Mutations in an antibody Fv designed against subtilisin inhibitor 1

The target is subtilisin inhibitor 1 from Solanoideae, with the sequence: MESEKCQCSQYQQYKYNEKSPKTWPELVGLLGDEAAKVIQAEIPNLQIIQIIHPPWALTQDLRDSRVRILVDRFNRVSMPPSIG

The starting Fv, numbered sequentially along each chain, is: VH: QVQLVQSGAEVKKPGASVKVSCKAFGYTFIRFFIHWVRQAPGQGLEWVGWIEPRFGYANYAQKFQGRVTMTRDTSISTAYMELSRLRSDDTAVYYCARKGKDSPTLAIWGQGTMVTVSS VL: DIQMTQSPSSVSASVGDRVTIACRASESISKYLNWYQQRPGKAPQLLIYAASNLQSGVPSRFSGSGSGTDFTLTINSLQPEDFATYYCQQFYDVNLTFGGGTKLEIK

This is the structural model for those sequences.
Amino acid sequence: MESEKCQCSQYQQYKYNEKSPKTWPELVGLLGDEAAKVIQAEIPNLQIIQIIHPPWALTQDLRDSRVRILVDRFNRVSMPPSIG
Amino acid sequence: QVQLVQSGAEVKKPGASVKVSCKAFGYTFIRFFIHWVRQAPGQGLEWVGWIEPRFGYANYAQKFQGRVTMTRDTSISTAYMELSRLRSDDTAVYYCARKGKDSPTLAIWGQGTMVTVSS
Amino acid sequence: DIQMTQSPSSVSASVGDRVTIACRASESISKYLNWYQQRPGKAPQLLIYAASNLQSGVPSRFSGSGSGTDFTLTINSLQPEDFATYYCQQFYDVNLTFGGGTKLEIK
């Protein structure tokens, strides 16, 4: 198989809502560090960017100044990163 | 008290689709993934996939790619699993499950939904 | 996906016996393995998470050990309510997988 491995999520397209938090669906499949660089460049004053490796042990809070990038065991972004 | 309550048993013919629901109680629905696990009669547990309910992102076991769709309705705290092009070997109890608050493990399970596929 | 192999597929034992059940992963999963108990007609219940941590409310006669690819569940002083099927399950990967199960029958 010529393509790089990705345990990428399947998703139903989210219905548009102007109040929805920012997401980055275009980053799915990138390496975690690559995705982090793109997000940091887009939001230079973002306070927290975390790359979360499996098993995903997420706190149950939401934060406006944080992005958590969930990667699979191949270090590929598994689902769209989001503010929260 | 945290609880997952599933829809009732279904009987389907081969080629049809089934949609099982899983209503969540006692916690903030969007904060936890919902997993789906099935068990054919006399057989072991088989993971089907998970849905991330805040945005509706899902990940499916390779075996089910193209036949399963996981969705949710956050307004009623309910997750759904739809399986299409049913075959007799899809006859199983389908469970929804959620991780525990302090661990990445499936600690909270629905009661199960029997889906029978027969001619 | 990571393959999980349990042995034995079934075991018969008497009340008071010590029983061990093995689980092997097709590749290293560190300690990221869970054990579940399923009684007939019931949903599975978590017993042990991350190889060796007892879930709240689980009797101390249950214990787990192992890391890497080889894991065991041990039940000391088997009780009548322990008649059930036991499953291991890895959570190292985002695609979860279960072992085939071990049915524990009381003699």

All structures and effects on binding described here are computed predictions, not measurements.

The first step, heavy-chain Gly56Thr + light-chain Tyr32Leu, is far inferior by the score to the starting design, which remains the reference. In the reference, heavy-chain Gly56 in CDR-H2 just grazes target Tyr11 and Gln12, and light-chain Tyr32 in CDR-L1 rests against target Pro55. The variant cannot be placed reliably on the target, so its contacts are unknown. A branched threonine may not fit where glycine sits, and leucine lacks the flat ring that suits a proline, but the two effects cannot be separated.

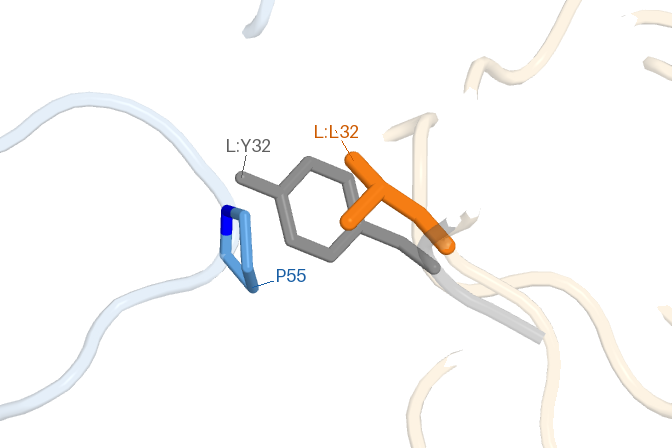
Light-chain Tyr32Leu beside target Pro55, with the variant laid onto the reference pose, the old side chain in gray, the new one in orange and the target in blue. The close-ups each come from a single predicted structure, whose polar contacts are dashed; the description keeps to bonds found in a majority of the models.

Heavy-chain Trp50Ala leaves the score about unchanged and is not kept. The CDR-H2 tryptophan lies against target Trp56 and Met79, whereas alanine makes no lasting contact. Meanwhile, heavy-chain Asn59 comes to touch target Ser9 and forms hydrogen bonds with target Ser78 and the backbone of Gln7. These polar contacts may compensate for the loss of the large ring.

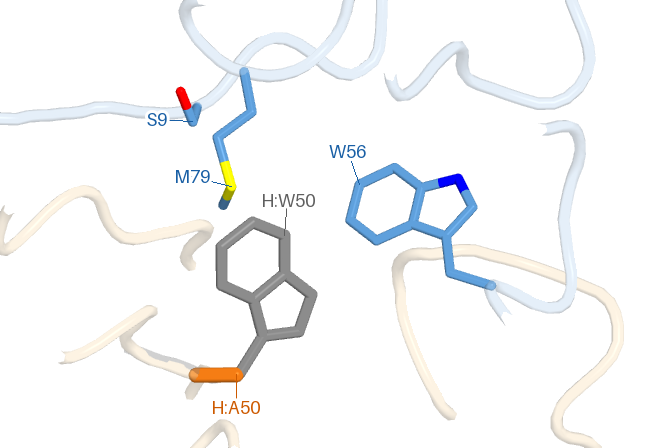
Heavy-chain Trp50Ala with target Ser9, Trp56 and Met79.

Heavy-chain Arg54Glu is inferior to the reference by the score. The arginine, also in CDR-H2, lies along target Leu62 and forms a hydrogen bond with the backbone of target Ile83. Glutamate does neither and only brushes target Tyr16. Its side chain is shorter, oppositely charged and unable to donate a hydrogen bond, which plausibly accounts for the loss. The arginine stays.

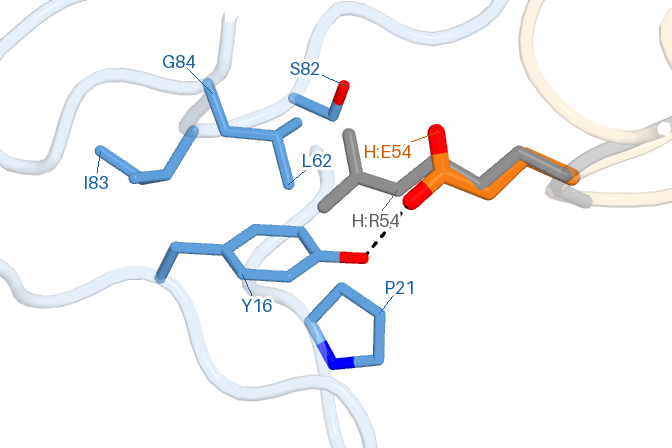
Heavy-chain Arg54Glu among target Tyr16, Leu62, Ser82 and Ile83.

The next step, heavy-chain Gly56Met + light-chain Asp93Tyr, is far inferior by the score and is discarded. Light-chain Asp93 in CDR-L3 forms a salt bridge with target Arg73 and a hydrogen bond with target Gln7. The variant yields no dependable model of the complex, but tyrosine cannot supply the charge for that bridge, and methionine adds bulk near target Tyr11 and Gln12. Either could be responsible. Both replacements of heavy-chain Gly56 so far accompany an uncertain pose, although neither is tested alone.

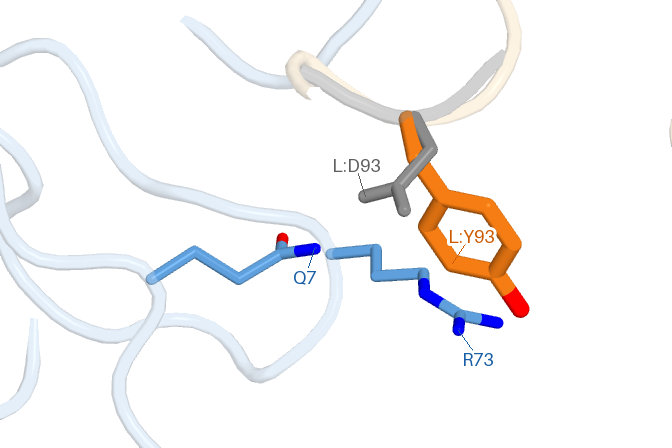
Light-chain Asp93Tyr near target Gln7 and Arg73, with the variant laid onto the reference pose.

Light-chain Phe91Gln is superior by the score, and this variant becomes the reference. Both the old and the new side chain at this CDR-L3 position sit against target Pro55, so the contacts do not explain the gain. A slimmer, polar residue may be better accommodated among the surrounding loops; in any case, the modelled contact does not need an aromatic ring here.

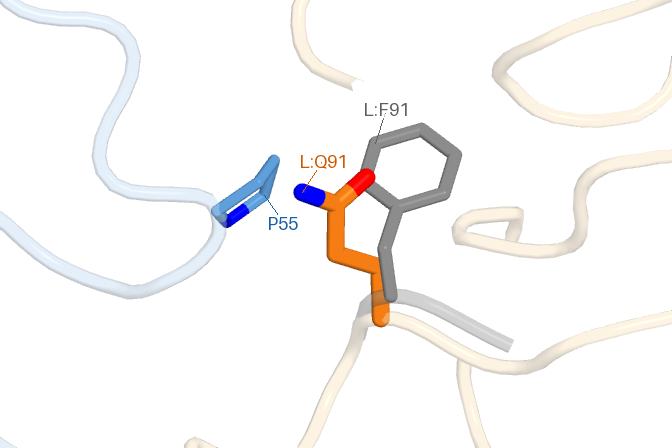
Light-chain Phe91Gln next to target Pro55.

Against the new reference, heavy-chain Phe55Tyr + light-chain Val94Asn is far inferior by the score, and neither mutation is retained. In CDR-H2, tyrosine meets the same target residues as phenylalanine: Pro21, Thr23 and Ser82. In CDR-L3, valine touches target Gln7, Trp56 and Asp72, while asparagine keeps only Trp56 and adds a hydrogen bond to target Ser78. Each mutation brings a polar group to a position held by a nonpolar side chain, and the cost of stripping water from either could outweigh the new bond.

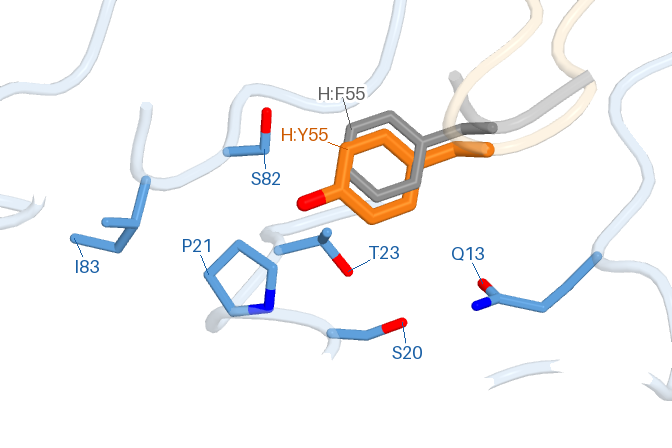
Heavy-chain Phe55Tyr with target Pro21, Thr23, Ser82 and their neighbours.

Heavy-chain Arg54Gly + Lys99Ser is also far inferior by the score, so the reference stands. Glycine gives up the arginine's contacts with target Leu62 and the Ile83 backbone, and serine in CDR-H3 loses the lysine's marginal approach to target Leu58 and Gln60. The Fv shifts on the target, bringing heavy-chain Tyr57 against target Val28. Loss of the arginine is a likely contributor, given the result with glutamate, but a role for the lysine cannot be excluded.

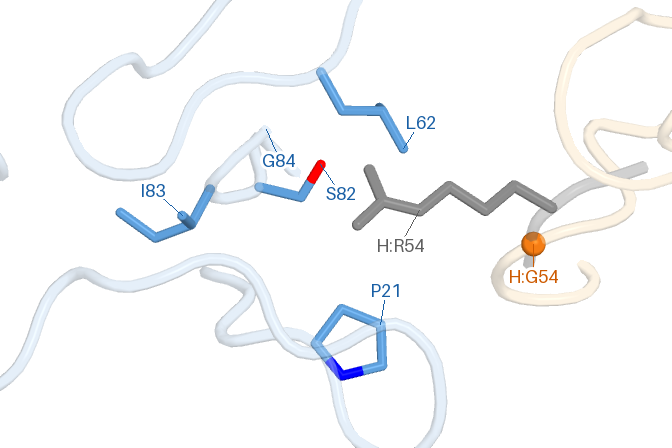
Heavy-chain Arg54Gly with target Pro21, Leu62, Ser82, Ile83 and Gly84.

Light-chain Val94Thr is about level with the reference by the score and is not adopted. Threonine has nearly the same branched shape as valine and preserves the contacts with target Trp56 and Asp72, though not that with Gln7. The position therefore appears to tolerate some polarity when shape is conserved.

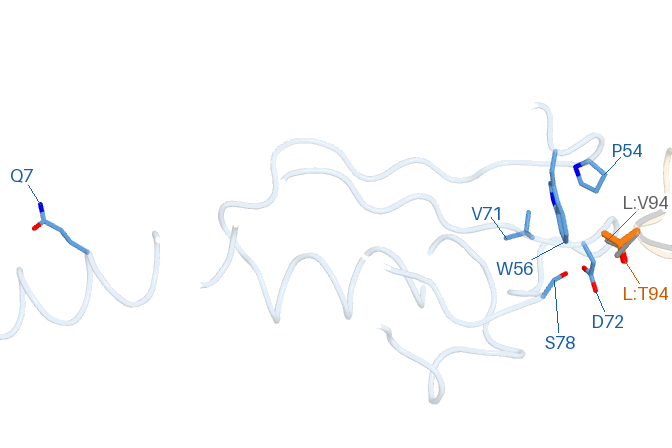
Light-chain Val94Thr among target Gln7, Trp56, Asp72 and Ser78.

With heavy-chain Arg54Leu + Tyr57Asn, the design is far inferior by the score and is set aside. Leucine still reaches target Leu62 but has no hydrogen bond to the Ile83 backbone, and asparagine keeps the tyrosine's contacts with target Met79 and Pro80 but loses Tyr11. The pose moves, and the losses spread: heavy-chain Arg31 loses its hydrogen bond to the backbone of target Gln60, heavy-chain Phe32 leaves the same residue, and heavy-chain Phe55 parts from target Thr23. One or both of the replaced CDR-H2 side chains thus seem to help position the neighbouring loop as well as their own.

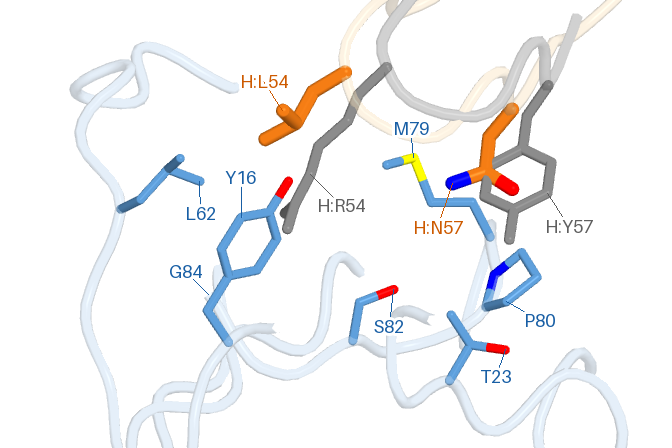
Heavy-chain Arg54Leu + Tyr57Asn with target Thr23, Leu62, Met79 and Pro80.

Light-chain Asp93Asn, on its own, is far inferior by the score, and the aspartate is retained. No reliable pose emerges for the variant. Asparagine is almost the same size as aspartate and could in principle still form a hydrogen bond with target Gln7, but it is neutral and cannot make the salt bridge with target Arg73. So large an effect from so small a change suggests that the negative charge is central to predicted binding, in agreement with the earlier variant carrying tyrosine here.

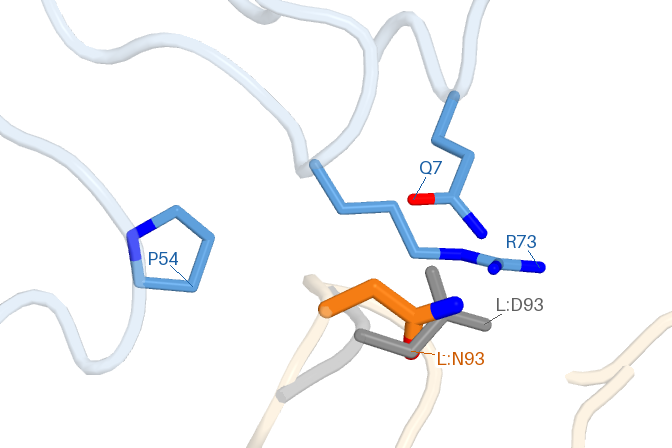
Light-chain Asp93Asn near target Gln7, Pro54 and Arg73, with the variant laid onto the reference pose.

Heavy-chain Phe55Ile + light-chain Tyr32Phe is superior by the score, and both mutations enter the reference. Isoleucine keeps the contacts with target Pro21 and Thr23 and exchanges Ser82 for the nonpolar Met79 and Pro80. Beside it, heavy-chain Arg54 gains a hydrogen bond to target Ser82 and a contact with Pro21, perhaps using room vacated by the ring. Heavy-chain Ile30 now touches target Glu18, while heavy-chain Arg31 stops packing against target Gln60 but keeps its bond to that backbone. Light-chain Phe32 rests on target Pro55 as the tyrosine did, so the visible changes lie on the heavy-chain side, although this step alone cannot assign the gain.

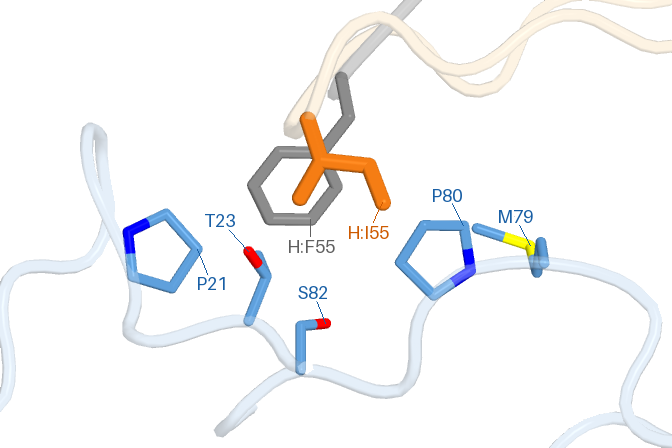
Heavy-chain Phe55Ile with target Pro21, Thr23, Met79, Pro80 and Ser82.

The reversion light-chain Phe32Tyr makes little difference to the score, and phenylalanine remains in the reference. Either ring lies against target Pro55, and the hydroxyl appears to matter little. Because this variant still carries heavy-chain Ile55, it separates the preceding pair and points to the isoleucine as the source of that improvement.

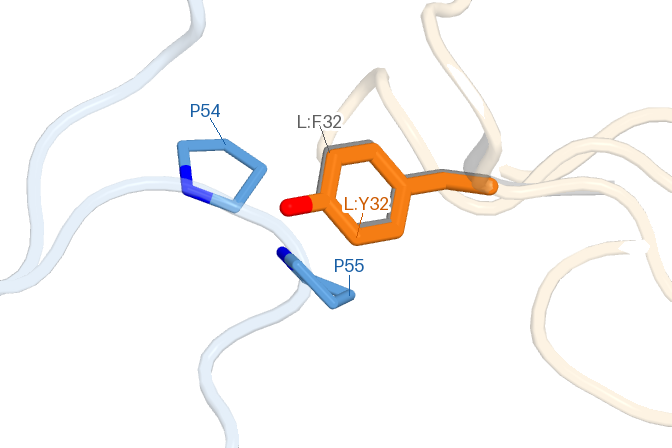
Light-chain Phe32Tyr beside target Pro54 and Pro55.

Heavy-chain Phe33Thr + Arg54Tyr is far inferior by the score and is not carried forward. The CDR-H1 phenylalanine covers target Trp56 and Met79, whereas threonine has no persistent contact. Tyrosine preserves much of what the arginine does, touching target Pro21 and Leu62 and bonding to the Ile83 backbone, but it loses the hydrogen bond to Ser82. A new contact between heavy-chain Pro104 and target Pro55 does not make up the difference. Uncovering the hydrophobic patch is a plausible cause, though replacing the arginine may also contribute.

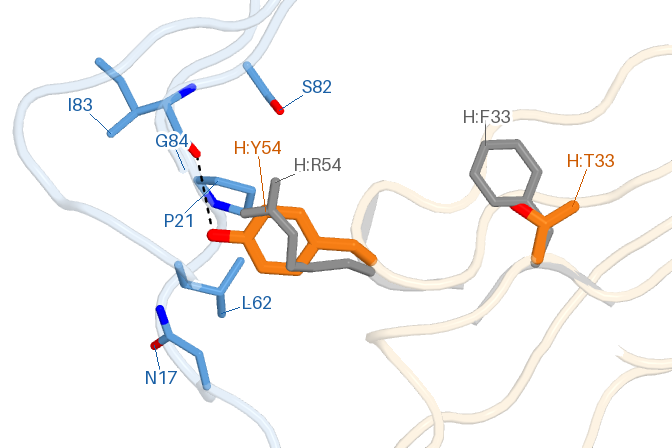
Heavy-chain Phe33Thr + Arg54Tyr with target Pro21, Leu62, Ser82 and Ile83, the reference Fv being laid onto the variant's pose.

Heavy-chain Arg31Tyr proves superior by the score and becomes part of the reference. The CDR-H1 arginine touches target Leu62 and forms a hydrogen bond with the backbone of target Gln60. Tyrosine gives up that bond and instead lies across target Gln60, Asp61 and Leu62, while heavy-chain Ile30 loses its contact with target Glu18. Broad contact between a rigid ring and this target loop appears to be worth more than a hydrogen bond from a flexible side chain.

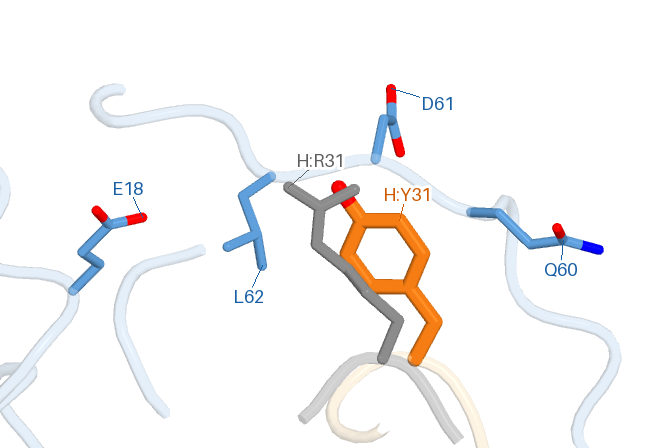
Heavy-chain Arg31Tyr with target Glu18, Gln60, Asp61 and Leu62.

By the score, light-chain Glu27Tyr is roughly equivalent to the reference, which is unchanged. The CDR-L1 glutamate forms a salt bridge with target Arg73, a residue that the tyrosine only skims. Light-chain Asp93 pairs with the same arginine, yet neutralizing it is very costly. Salt bridges to a single partner can therefore differ greatly in predicted value, possibly because one is more exposed to water than the other.

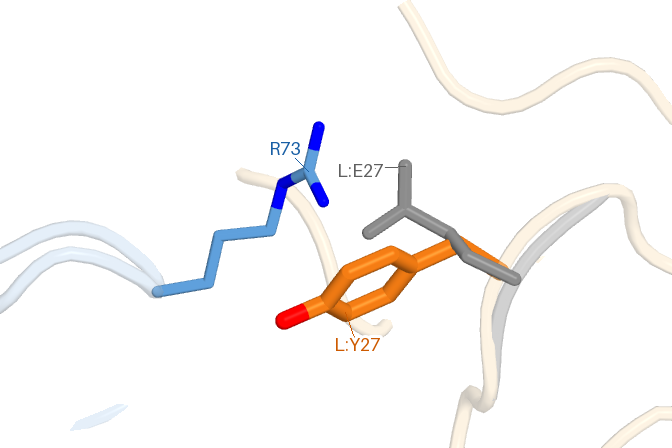
Light-chain Glu27Tyr beside target Arg73.

Heavy-chain Pro104Asn is likewise on a par with the reference by the score and is not kept. Both residues at this CDR-H3 position touch target Pro55, which suggests that the contact does not depend on the rigid ring of the antibody's proline.

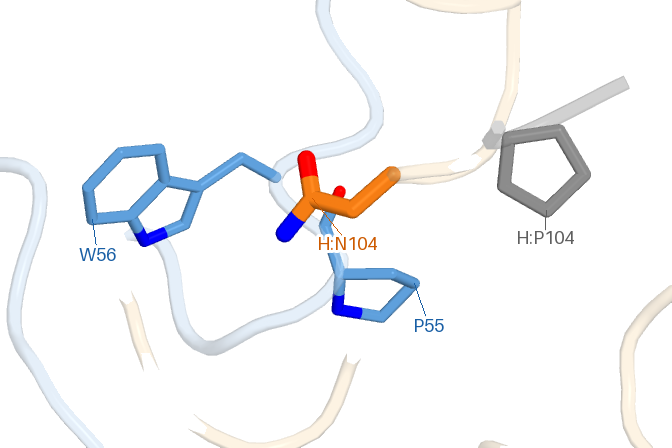
Heavy-chain Pro104Asn near target Pro55 and Trp56, with the reference Fv laid onto the variant's pose.

Heavy-chain Ile55Tyr + Pro104Ile is far inferior by the score and is rejected. Tyrosine keeps the contact with target Thr23 but turns from Met79 and Pro80 to Pro21 and Ser82, and heavy-chain Arg54 loses its hold on those same two residues. The isoleucine introduced in CDR-H3 retains target Pro55 and adds Ala57. The pattern suggests that a ring at heavy-chain position 55 competes with the adjacent arginine, consistent with the earlier gain on removing phenylalanine. Tyrosine is never tested there alone, however, and the branched residue in CDR-H3 may carry a cost of its own.

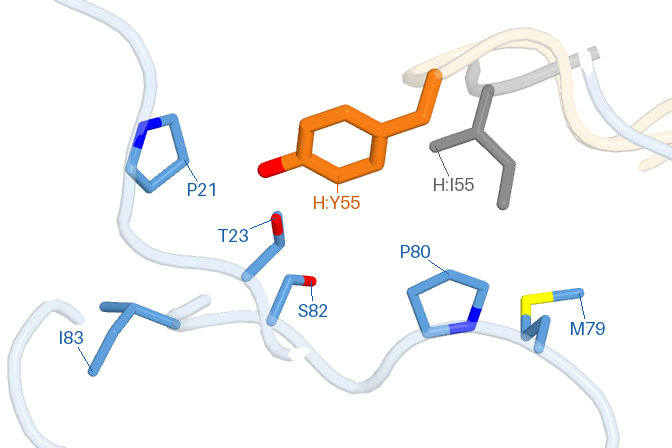
Heavy-chain Ile55Tyr with target Pro21, Thr23, Met79, Pro80 and Ser82.

The best design of the series carries heavy-chain Arg31Tyr + Phe55Ile and light-chain Tyr32Phe + Phe91Gln. It is far superior to the start by the score, and its interface is predicted with confidence. Its sequence is: VH: QVQLVQSGAEVKKPGASVKVSCKAFGYTFIYFFIHWVRQAPGQGLEWVGWIEPRIGYANYAQKFQGRVTMTRDTSISTAYMELSRLRSDDTAVYYCARKGKDSPTLAIWGQGTMVTVSS VL: DIQMTQSPSSVSASVGDRVTIACRASESISKFLNWYQQRPGKAPQLLIYAASNLQSGVPSRFSGSGSGTDFTLTINSLQPEDFATYYCQQQYDVNLTFGGGTKLEIK

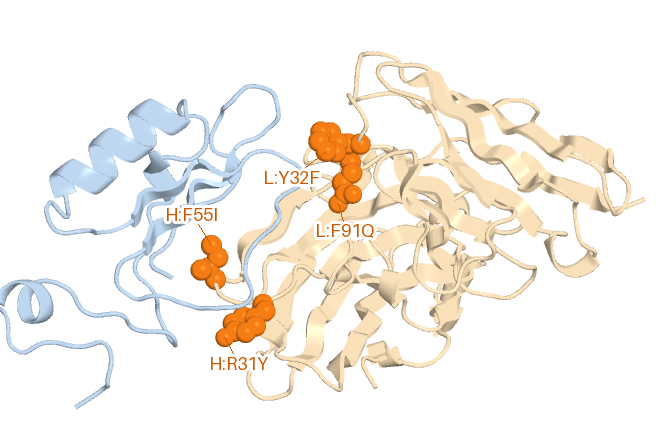
The whole final complex, with the target in pale blue, the Fv in pale orange and the side chains that differ from the start as orange spheres.

On the heavy chain, the predictions favor tyrosine at position 31 along the target loop from Gln60 to Leu62, arginine at 54 to form hydrogen bonds with target Ser82 and the Ile83 backbone, and a compact aliphatic residue such as isoleucine at 55 against target Thr23, Met79 and Pro80. The target's hydrophobic surface around Trp56, Met79 and Pro80 is covered by heavy-chain Phe33, Trp50 and Tyr57. Of these antibody residues, the tryptophan can be spared, while the other two rings seem worth keeping, on the evidence of paired mutations only.

On the light chain, the clearest preference is for a negatively charged aspartate at position 93 facing target Arg73, whereas the charge of light-chain Glu27 is dispensable. Around target Pro55, glutamine is favored over phenylalanine at light-chain 91, phenylalanine and tyrosine serve about equally at light-chain 32, and heavy-chain 104 accepts proline or asparagine. A small branched side chain, valine or threonine, suits light-chain 94 beside target Trp56 and Asp72. The predictions argue against neutralizing light-chain Asp93, replacing heavy-chain Arg54 or crowding it with an aromatic ring at 55, and, less certainly, against adding a side chain at heavy-chain Gly56.